Side-chain requirements of a minibinder against a DUF1569 domain

The surface that the binder covers on this target, a DUF1569 domain-containing protein from Comamonadaceae, is a largely hydrophobic helical stretch bordered by loops. The binder has 78 residues and presents two helices to it. All structures and binding outcomes described here are computed, and none has been measured.

Target sequence: MVKAGAASSVVPLAACASNEGLRFSSLAAAQDAVTKLAANGIPKSDTAFSWAQTLNHLAQSIEYSMTGFPESKSRLFQKTAGAAAFQVFAWRGQMTHSLSEPIPGAPALDRGSDPKQGMERLVAAIAAFRNWPGGLKPHFAYGELDKASYELAHAMHIANHVSEFKA

Starting binder sequence: QHPQNQEEEEEERLERKIENAIKDAEEIEEQMEELIEALPDGDVDEEEFDEIYRIMKKILRIYRKLIREAARRIRRSQ

The two are predicted to dock like this:
């Protein structure tokens, strides 16, 4: 067995390796979990985003997969680093924090927004995605994804953010 | 279905998953070599190269770790 070299990473490998954290492979499962987490009050986290900001951020990502992202990485990035990142995340069933970034060019998230409205927006975005009749738009980092891969990407994205929150 | 068939199907699925990850890692290594060759000719912007290369190196390390762990699981089940 060959040991990995020294970790030189913004994301702690030990934390990722020791945490069997939240995994969703469908938007239905992700929605159910988000709804249950918020059933008895506003979830809390140590992260910079409030619950409302998180809900709106997640909704934006799903909406843009149908309408088009405002800014995108280059085609070279998408075909190399982006594709590789998605492949490893799909293999794991889980995204890493070091490769999750804000949506480039998206409007700023209002810290004071109503979490109820954010939840309604997210639920509506999920429903729209599940029923989307047209072609999906390229992801800003991963490039073109078919419907099944895009659903996995969205579900993993939700799990990645929500795992930082407690009821 | 009976338990023996389910275990064999799961092991075969994991073996295929490992084979696919090895192919992915080899493709990443090949792309990284192509990027290095493109840099001196000016075909790739230096700043974009640094970003892409750094990310691909991290992903390659993750793949290698995952492949080793999955291979250990197969050995233990045998």
């Amino acid at each position: 067995m060959v040991k990995a070299g020294a970790a030189s990473s913004v994301v702690p490998l030990a934390a990722c390796a020791s945490n069997e954290g939240l995994r969703f492979s469908s938007l239905a499962a992700a929605q159910d979990a988000v709804t249950k987490l918020a059933a008895n009050g506003i979830p809390k986290s140590d992260t910079a985003f409030s619950w409302a900001q998180t809900l709106n951020h997640l909704a934006q990502s799903i909406e843009y997969s149908m309408t088009g992202f405002p800014e995108s990485k280059s085609r070279l990035f998408q075909k190399t680093a982006g594709a590789a990142a998605f492949q490893v995340f799909a293999w794991r069933g889980q995204m890493t924090h070091s490769l999750s970034e804000p949506i480039p060019g998206a409007p700023a998230l209002d810290r004071g927004s109503d979490p109820k409205q954010g939840m309604e927006r997210l639920v509506a975005a999920i429903a729209a995605f599940r029923n989307w009749p047209g072609g999906l738009k390229p992801h800003f980092a991963y490039g073109e994804l078919d419907k099944a891969s895009y659903e996995l990407a969205h579900a993993m994205h939700i799990a990645n953010h929500v795992s930082e929150f407690k009821a | 279905q009976h338990p023996q068939n389910q275990e064999e199907e799961e092991e075969e699925r994991l073996e295929r998953k490992i084979e696919n990850a090895i192919k992915d890692a080899e493709e990443i290594e090949e792309q990284m070599e192509e990027l290095i060759e493109a840099l001196p000719d000016g075909d790739v912007d230096e700043e974009e190269f640094d970003e892409i290369y750094r990310i691909m190196k991290k992903i390659l390390r993750i793949y290698r770790k995952l492949i080793r762990e999955a291979a250990r699981r197969i050995r233990r089940s045998q």

At one end of the site, target L76 and F77 lie beside the polar loop residues K73 and S74. The middle is formed by the small T80, A81, A84 and A85, followed by Q87 and V88, and the far end by W91 and R92. The binder's second helix runs the length of this surface, from E48 to L66, with the first helix alongside. Each round mutates the template, meaning the best design so far, and is judged against it.

Round 1. Q31S+M56W is predicted to bind far more weakly than the starting design. In the binder's first helix Q31 only grazes target K79 and T80, while M56 in the second rests against T80 and A81. The variant yields no reliable model of the complex. Tryptophan may be too bulky to sit so close to the target helix, although the serine could also contribute.

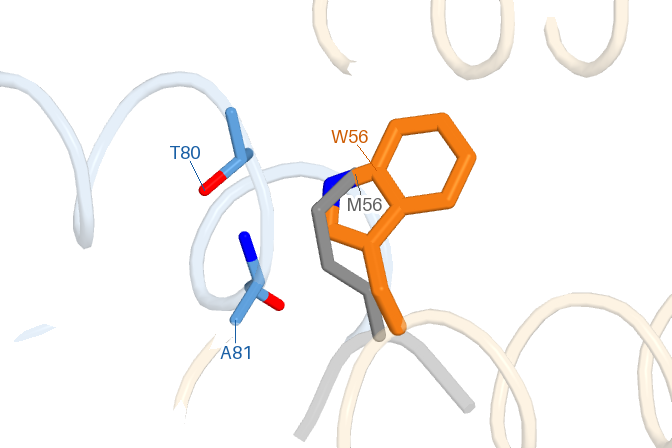
M56W beside target T80 and A81, with the old side chain in gray, the new one in orange and target residues in blue. Only one of the repeated predictions is pictured each time, with dashes for its possible hydrogen bonds; some don't hold up in repeat predictions, and the text doesn't count them.

Round 2. I59V+L66I comes out level in the prediction, and the template stands. Binder V59, one carbon smaller than isoleucine, keeps target A84 and V88 but loses A85, while I66 meets W91 and R92 as the leucine did. The binder shifts on the target, and its I52 picks up A81. These conservative changes seem to redistribute the hydrophobic packing without net benefit.

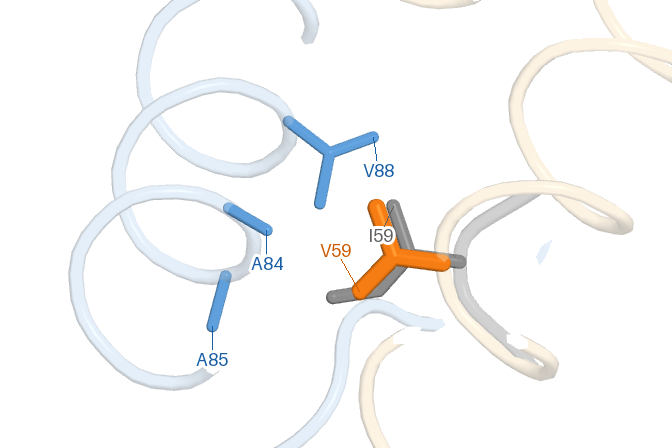
I59V with target A84, A85 and V88, the old binder superimposed on the new pose.

Round 3. Q31L+E51D underperforms in silico by a wide margin. Binder L31 is as marginal to target K79 and T80 as the glutamine was. On the second helix, E51 forms a salt bridge with target K73 and lies against F77, whereas D51 holds no stable contact. Aspartate keeps the charge but is one methylene shorter, so lost reach is a plausible cause. The pose also moves, giving binder Y63 a hydrogen bond to the backbone of target V88, which evidently does not compensate.

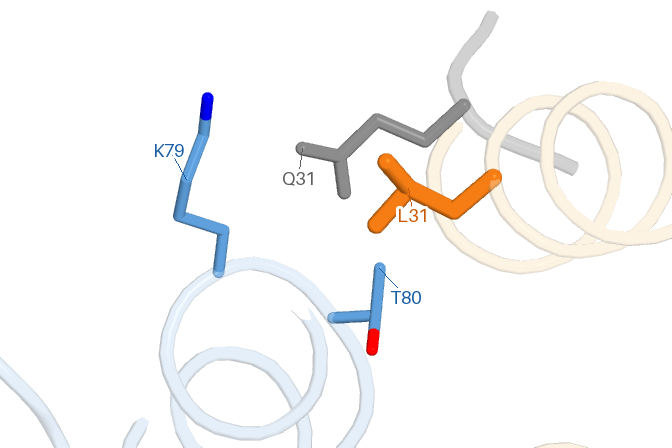
Q31L next to target K79 and T80.

Round 4. N20T+V44I comes out ahead in the prediction and becomes the template. Position 20, in the binder's first helix, has no persistent target contact as either residue. Position 44, in the loop between the helices, touches target L76 both before and after. Isoleucine's extra carbon may cover that leucine more fully, but the contact partners are unchanged and an indirect effect of T20 cannot be excluded.

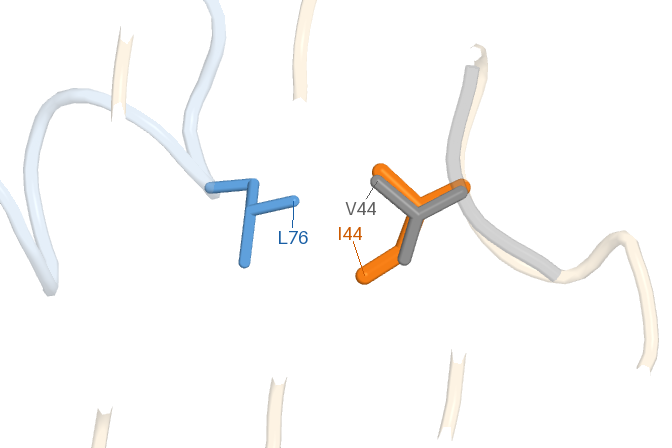
V44I against target L76.

Round 5. With I52F+I59F, the binder is predicted to bind much more weakly. In the template, I52 sits against target L76 and F77, and I59 against A84, A85 and V88. No dependable pose is found once both are phenylalanine. Hydrophobicity is retained, so the likelier problem is shape: one or both rigid rings may prevent the helices from lying close together.

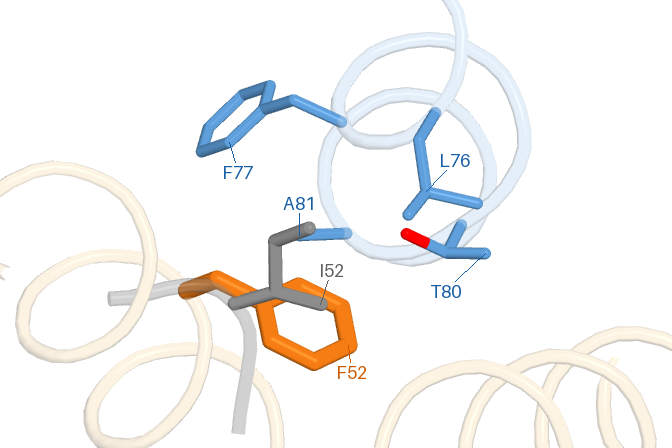
I52F among target L76, F77, T80 and A81.

Round 6. I59V+I62L outperforms the template in silico and replaces it. Binder V59 keeps target A84, A85 and V88 and adds L99, in the loop beyond the target helix. Position 62, which in the outgoing template touches L99, meets V88 as leucine. Binder I52 also gains A81, while Q31 loses its packing against T80. The smaller valine may let the second helix settle closer, but since I59V brings no gain alongside L66I in round 2, the benefit may depend on its partner.

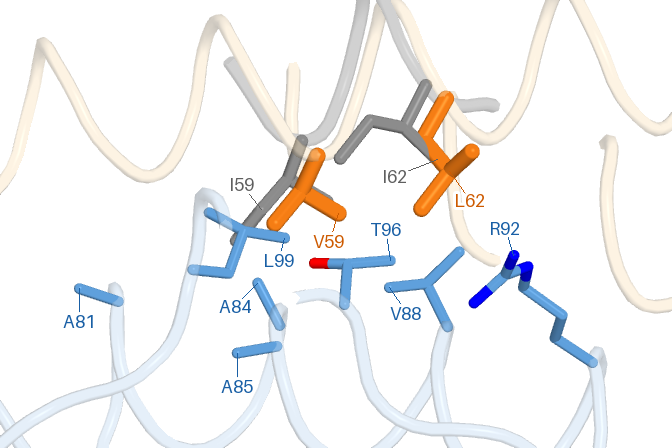
I59V and I62L with target residues including A84, A85, V88 and L99.

Round 7. D24L+I52V falls far behind in the prediction. Position 24 of the binder's first helix merely brushes target Q87 as either residue, so the leucine finds little to bury itself against. Binder I52 spans target L76, F77 and A81, but V52 retains only F77. Removing one carbon here appears to leave a hydrophobic patch underfilled, though D24L may share the cost.

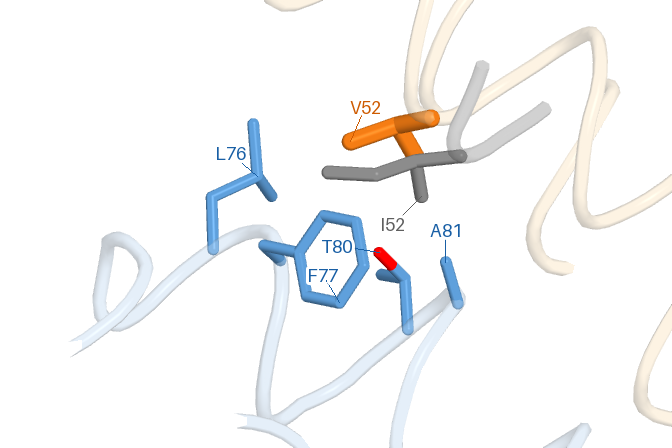
I52V with target L76, F77, T80 and A81.

Round 8. I44M+I52T also underperforms heavily in silico. The flexible M44 still reaches target L76, but T52, like valine, keeps F77 and gives up L76 and A81. Threonine also brings a hydroxyl into nonpolar surroundings, and binder V59 loses target L99. Neither round isolates position 52, yet the same contacts vanish in both, suggesting that it needs the length of isoleucine.

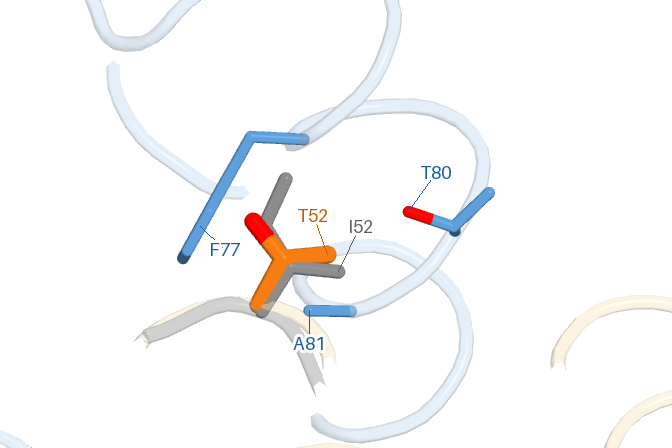
I52T near target F77, T80 and A81, the old binder overlaid on the new pose.

Round 9. For A21V+D24R, predicted binding is far weaker. Binder V21 touches target W91 as the alanine did, and R24 remains at the fringe of Q87. The losses occur elsewhere: binder K17 no longer makes its backbone-involving hydrogen bonds with W91, and V59 parts from L99. Position 21 lies one helical turn from K17, so a branched side chain there may push the helix off the tryptophan. The charge reversal at 24 is another possible cause.

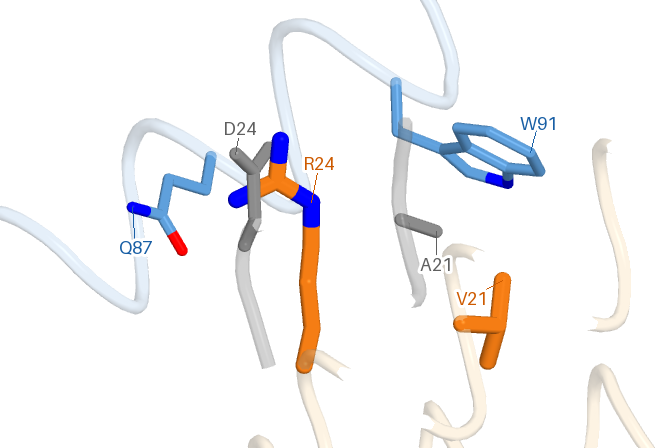
A21V and D24R facing target Q87 and W91.

Round 10. Q1N+M56L leaves the prediction essentially unchanged and is not carried forward. The binder's first residue makes no lasting target contact in either form. L56 keeps target A81 but loses T80, which binder Q31 now contacts instead. Taken with round 1, this suggests that position 56 accepts a medium-sized aliphatic side chain more readily than a large ring.

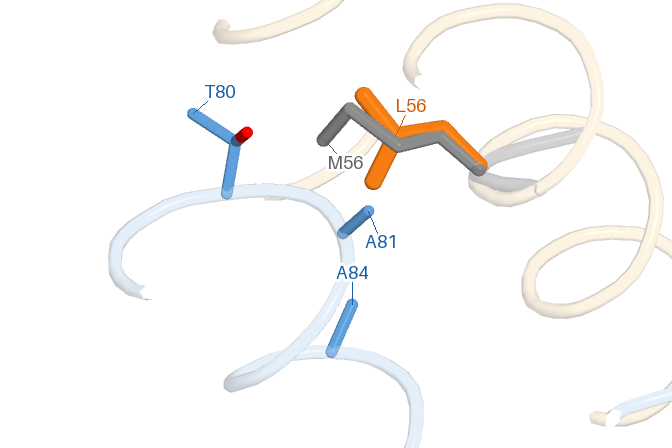
M56L with target T80, A81 and A84, the old binder superimposed on the new pose.

Round 11. E48Q+Y63F comes out far behind in the prediction. In the template, binder E48 hydrogen-bonds to target S74, and Y63 bonds to the backbone of Q87 and V88 while packing against V88 and W91. The variant cannot be placed with confidence. Glutamine lacks the charge that makes glutamate a strong acceptor, and phenylalanine lacks the hydroxyl, so polar anchors at both ends of the helix may be weakened together.

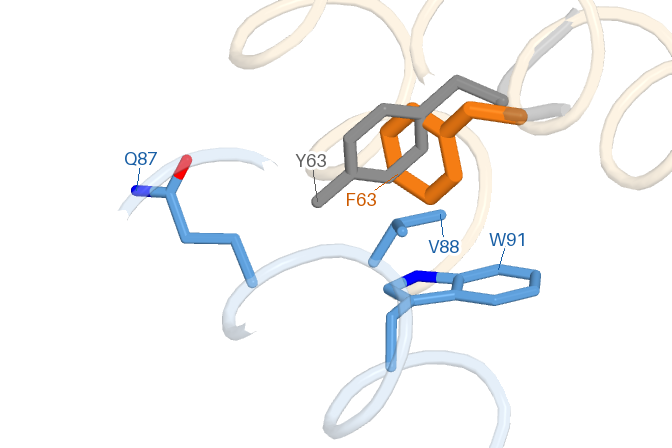
Y63F near target Q87, V88 and W91, the variant laid over the earlier design's pose.

Round 12. I28V+E48S is predicted to bind much more weakly. Binder I28 provides the first helix's contact with target A84, and E48 the bond to S74. Both replacements are shorter, and the modelled complex is too uncertain to assign new contacts. Serine can form hydrogen bonds but probably cannot span the same distance, and valine may likewise fall short of the small alanine.

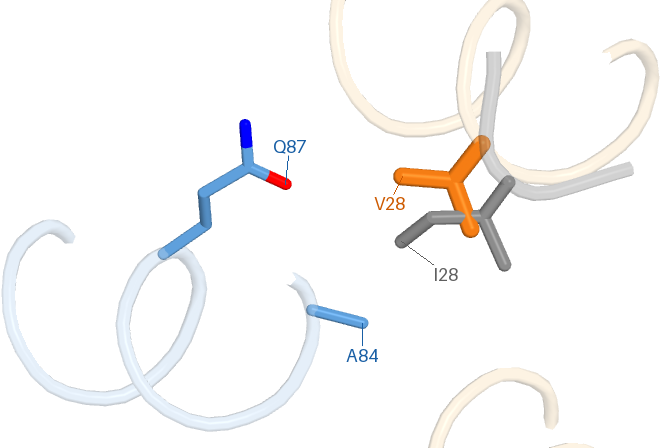
I28V near target A84 and Q87, the variant laid over the earlier design's pose.

Round 13. Y63F+A70L underperforms in silico, plainly though less severely. Binder F63 lies against target Q87, V88 and W91 but makes neither of the tyrosine's hydrogen bonds. Further along the second helix, L70 turns a glancing contact with W91 into real packing, while V59 loses L99. The added hydrophobic contact seems not to repay these losses. Y63F retains a pose here, which hints that E48Q contributes to the larger drop in round 11.

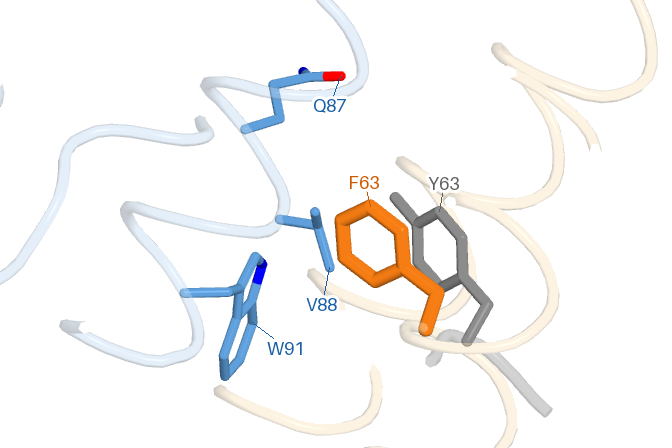
Y63F with target Q87, V88 and W91.

Round 14. E51D+V59I comes out behind in the prediction. Binder D51 again loses target K73 and F77, and escaping the like charge of target E101, which lies near E51, does not rescue the design. I59 keeps A84, A85 and V88 but not L99, and binder I52 loses A81. Two contacts gained in round 6 are thus undone, which is consistent with valine allowing a closer fit, although the aspartate confounds the comparison.

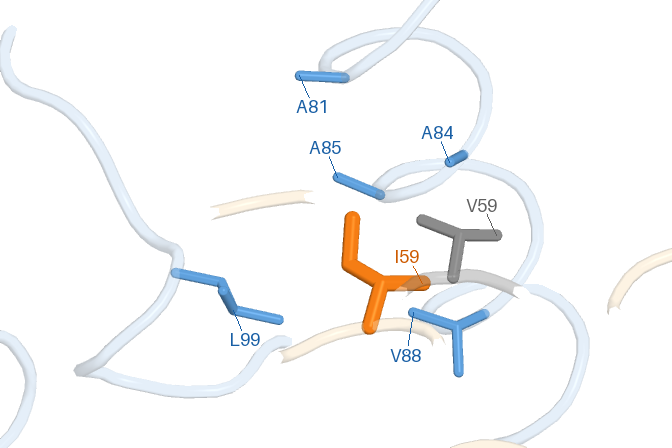
V59I among target A81, A84, A85, V88 and L99.

Round 15. I44E+E48K is far behind the template in predicted binding and gives no credible pose. Binder position 44 now offers a carboxylate where isoleucine covered the nonpolar target L76. At 48, lysine replaces the acceptor for target S74 with a positive charge close to K73. Either mismatch could plausibly disrupt this end of the interface.

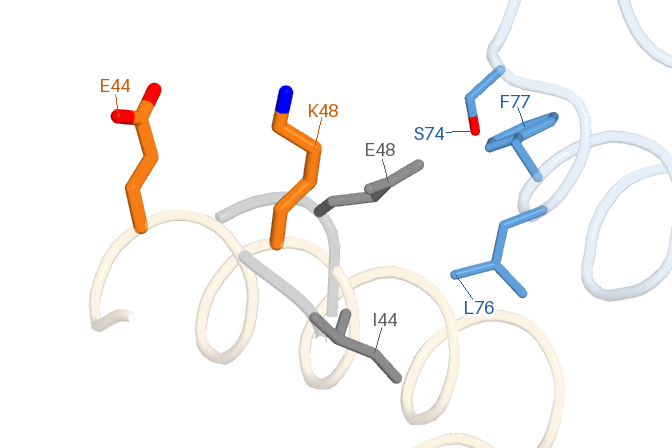
E48K and I44E near target S74, L76 and F77, the variant laid over the earlier design's pose.

Round 16. A21V+L35F underperforms by a large margin in silico. In the template's first helix, A21 rests on target W91 and L35 only skims L76. With both enlarged, no trustworthy complex emerges. The recurrence of A21V supports the idea that there is little room beside W91, but the phenylalanine could equally crowd L76 or the binder's own core.

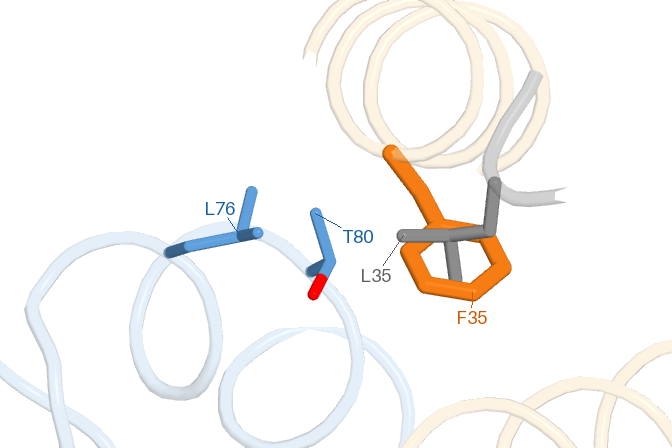
L35F beside target L76 and T80.

The best design overall is the template from round 6, which carries N20T+V44I+I59V+I62L. It comes out far ahead of the starting design in the prediction, with a confidently modelled interface.

Final binder sequence: QHPQNQEEEEEERLERKIETAIKDAEEIEEQMEELIEALPDGDIDEEEFDEIYRIMKKVLRLYRKLIREAARRIRRSQ

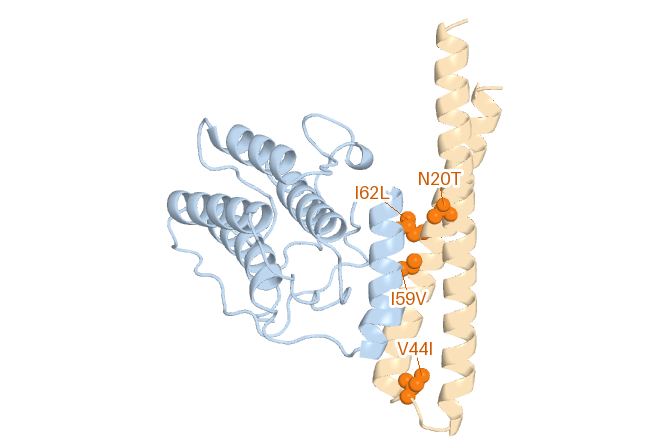
The final complex, with the target in pale blue, the binder in pale orange and side chains that differ from the start as orange spheres.

Because all mutations are paired, preferences at single positions remain inferences. The predictions favor closely fitted aliphatic side chains along the target helix: binder I44 and I52 at target L76, I52 and I55 at F77 and A81, methionine or leucine at 56 over A81, and I28 at A84. V59 together with L62 covers V88, with the valine also reaching A84, A85 and L99. Target W91 is enclosed by binder K17, a small A21, Y63 and L66.

The favored polar groups are those long enough to reach their partners: binder E48 for target S74, E51 for K73, and the Y63 hydroxyl for the backbone of Q87 and V88. In the final model, binder Q31 and K58 also bond to the backbones of target K79 and S98, respectively. The predictions argue against large rings at binder positions 35, 52, 56 and 59, shorter side chains at 28, 51 and 52, added bulk at 21, a charge at 44, and removal of the E48 carboxylate or the Y63 hydroxyl.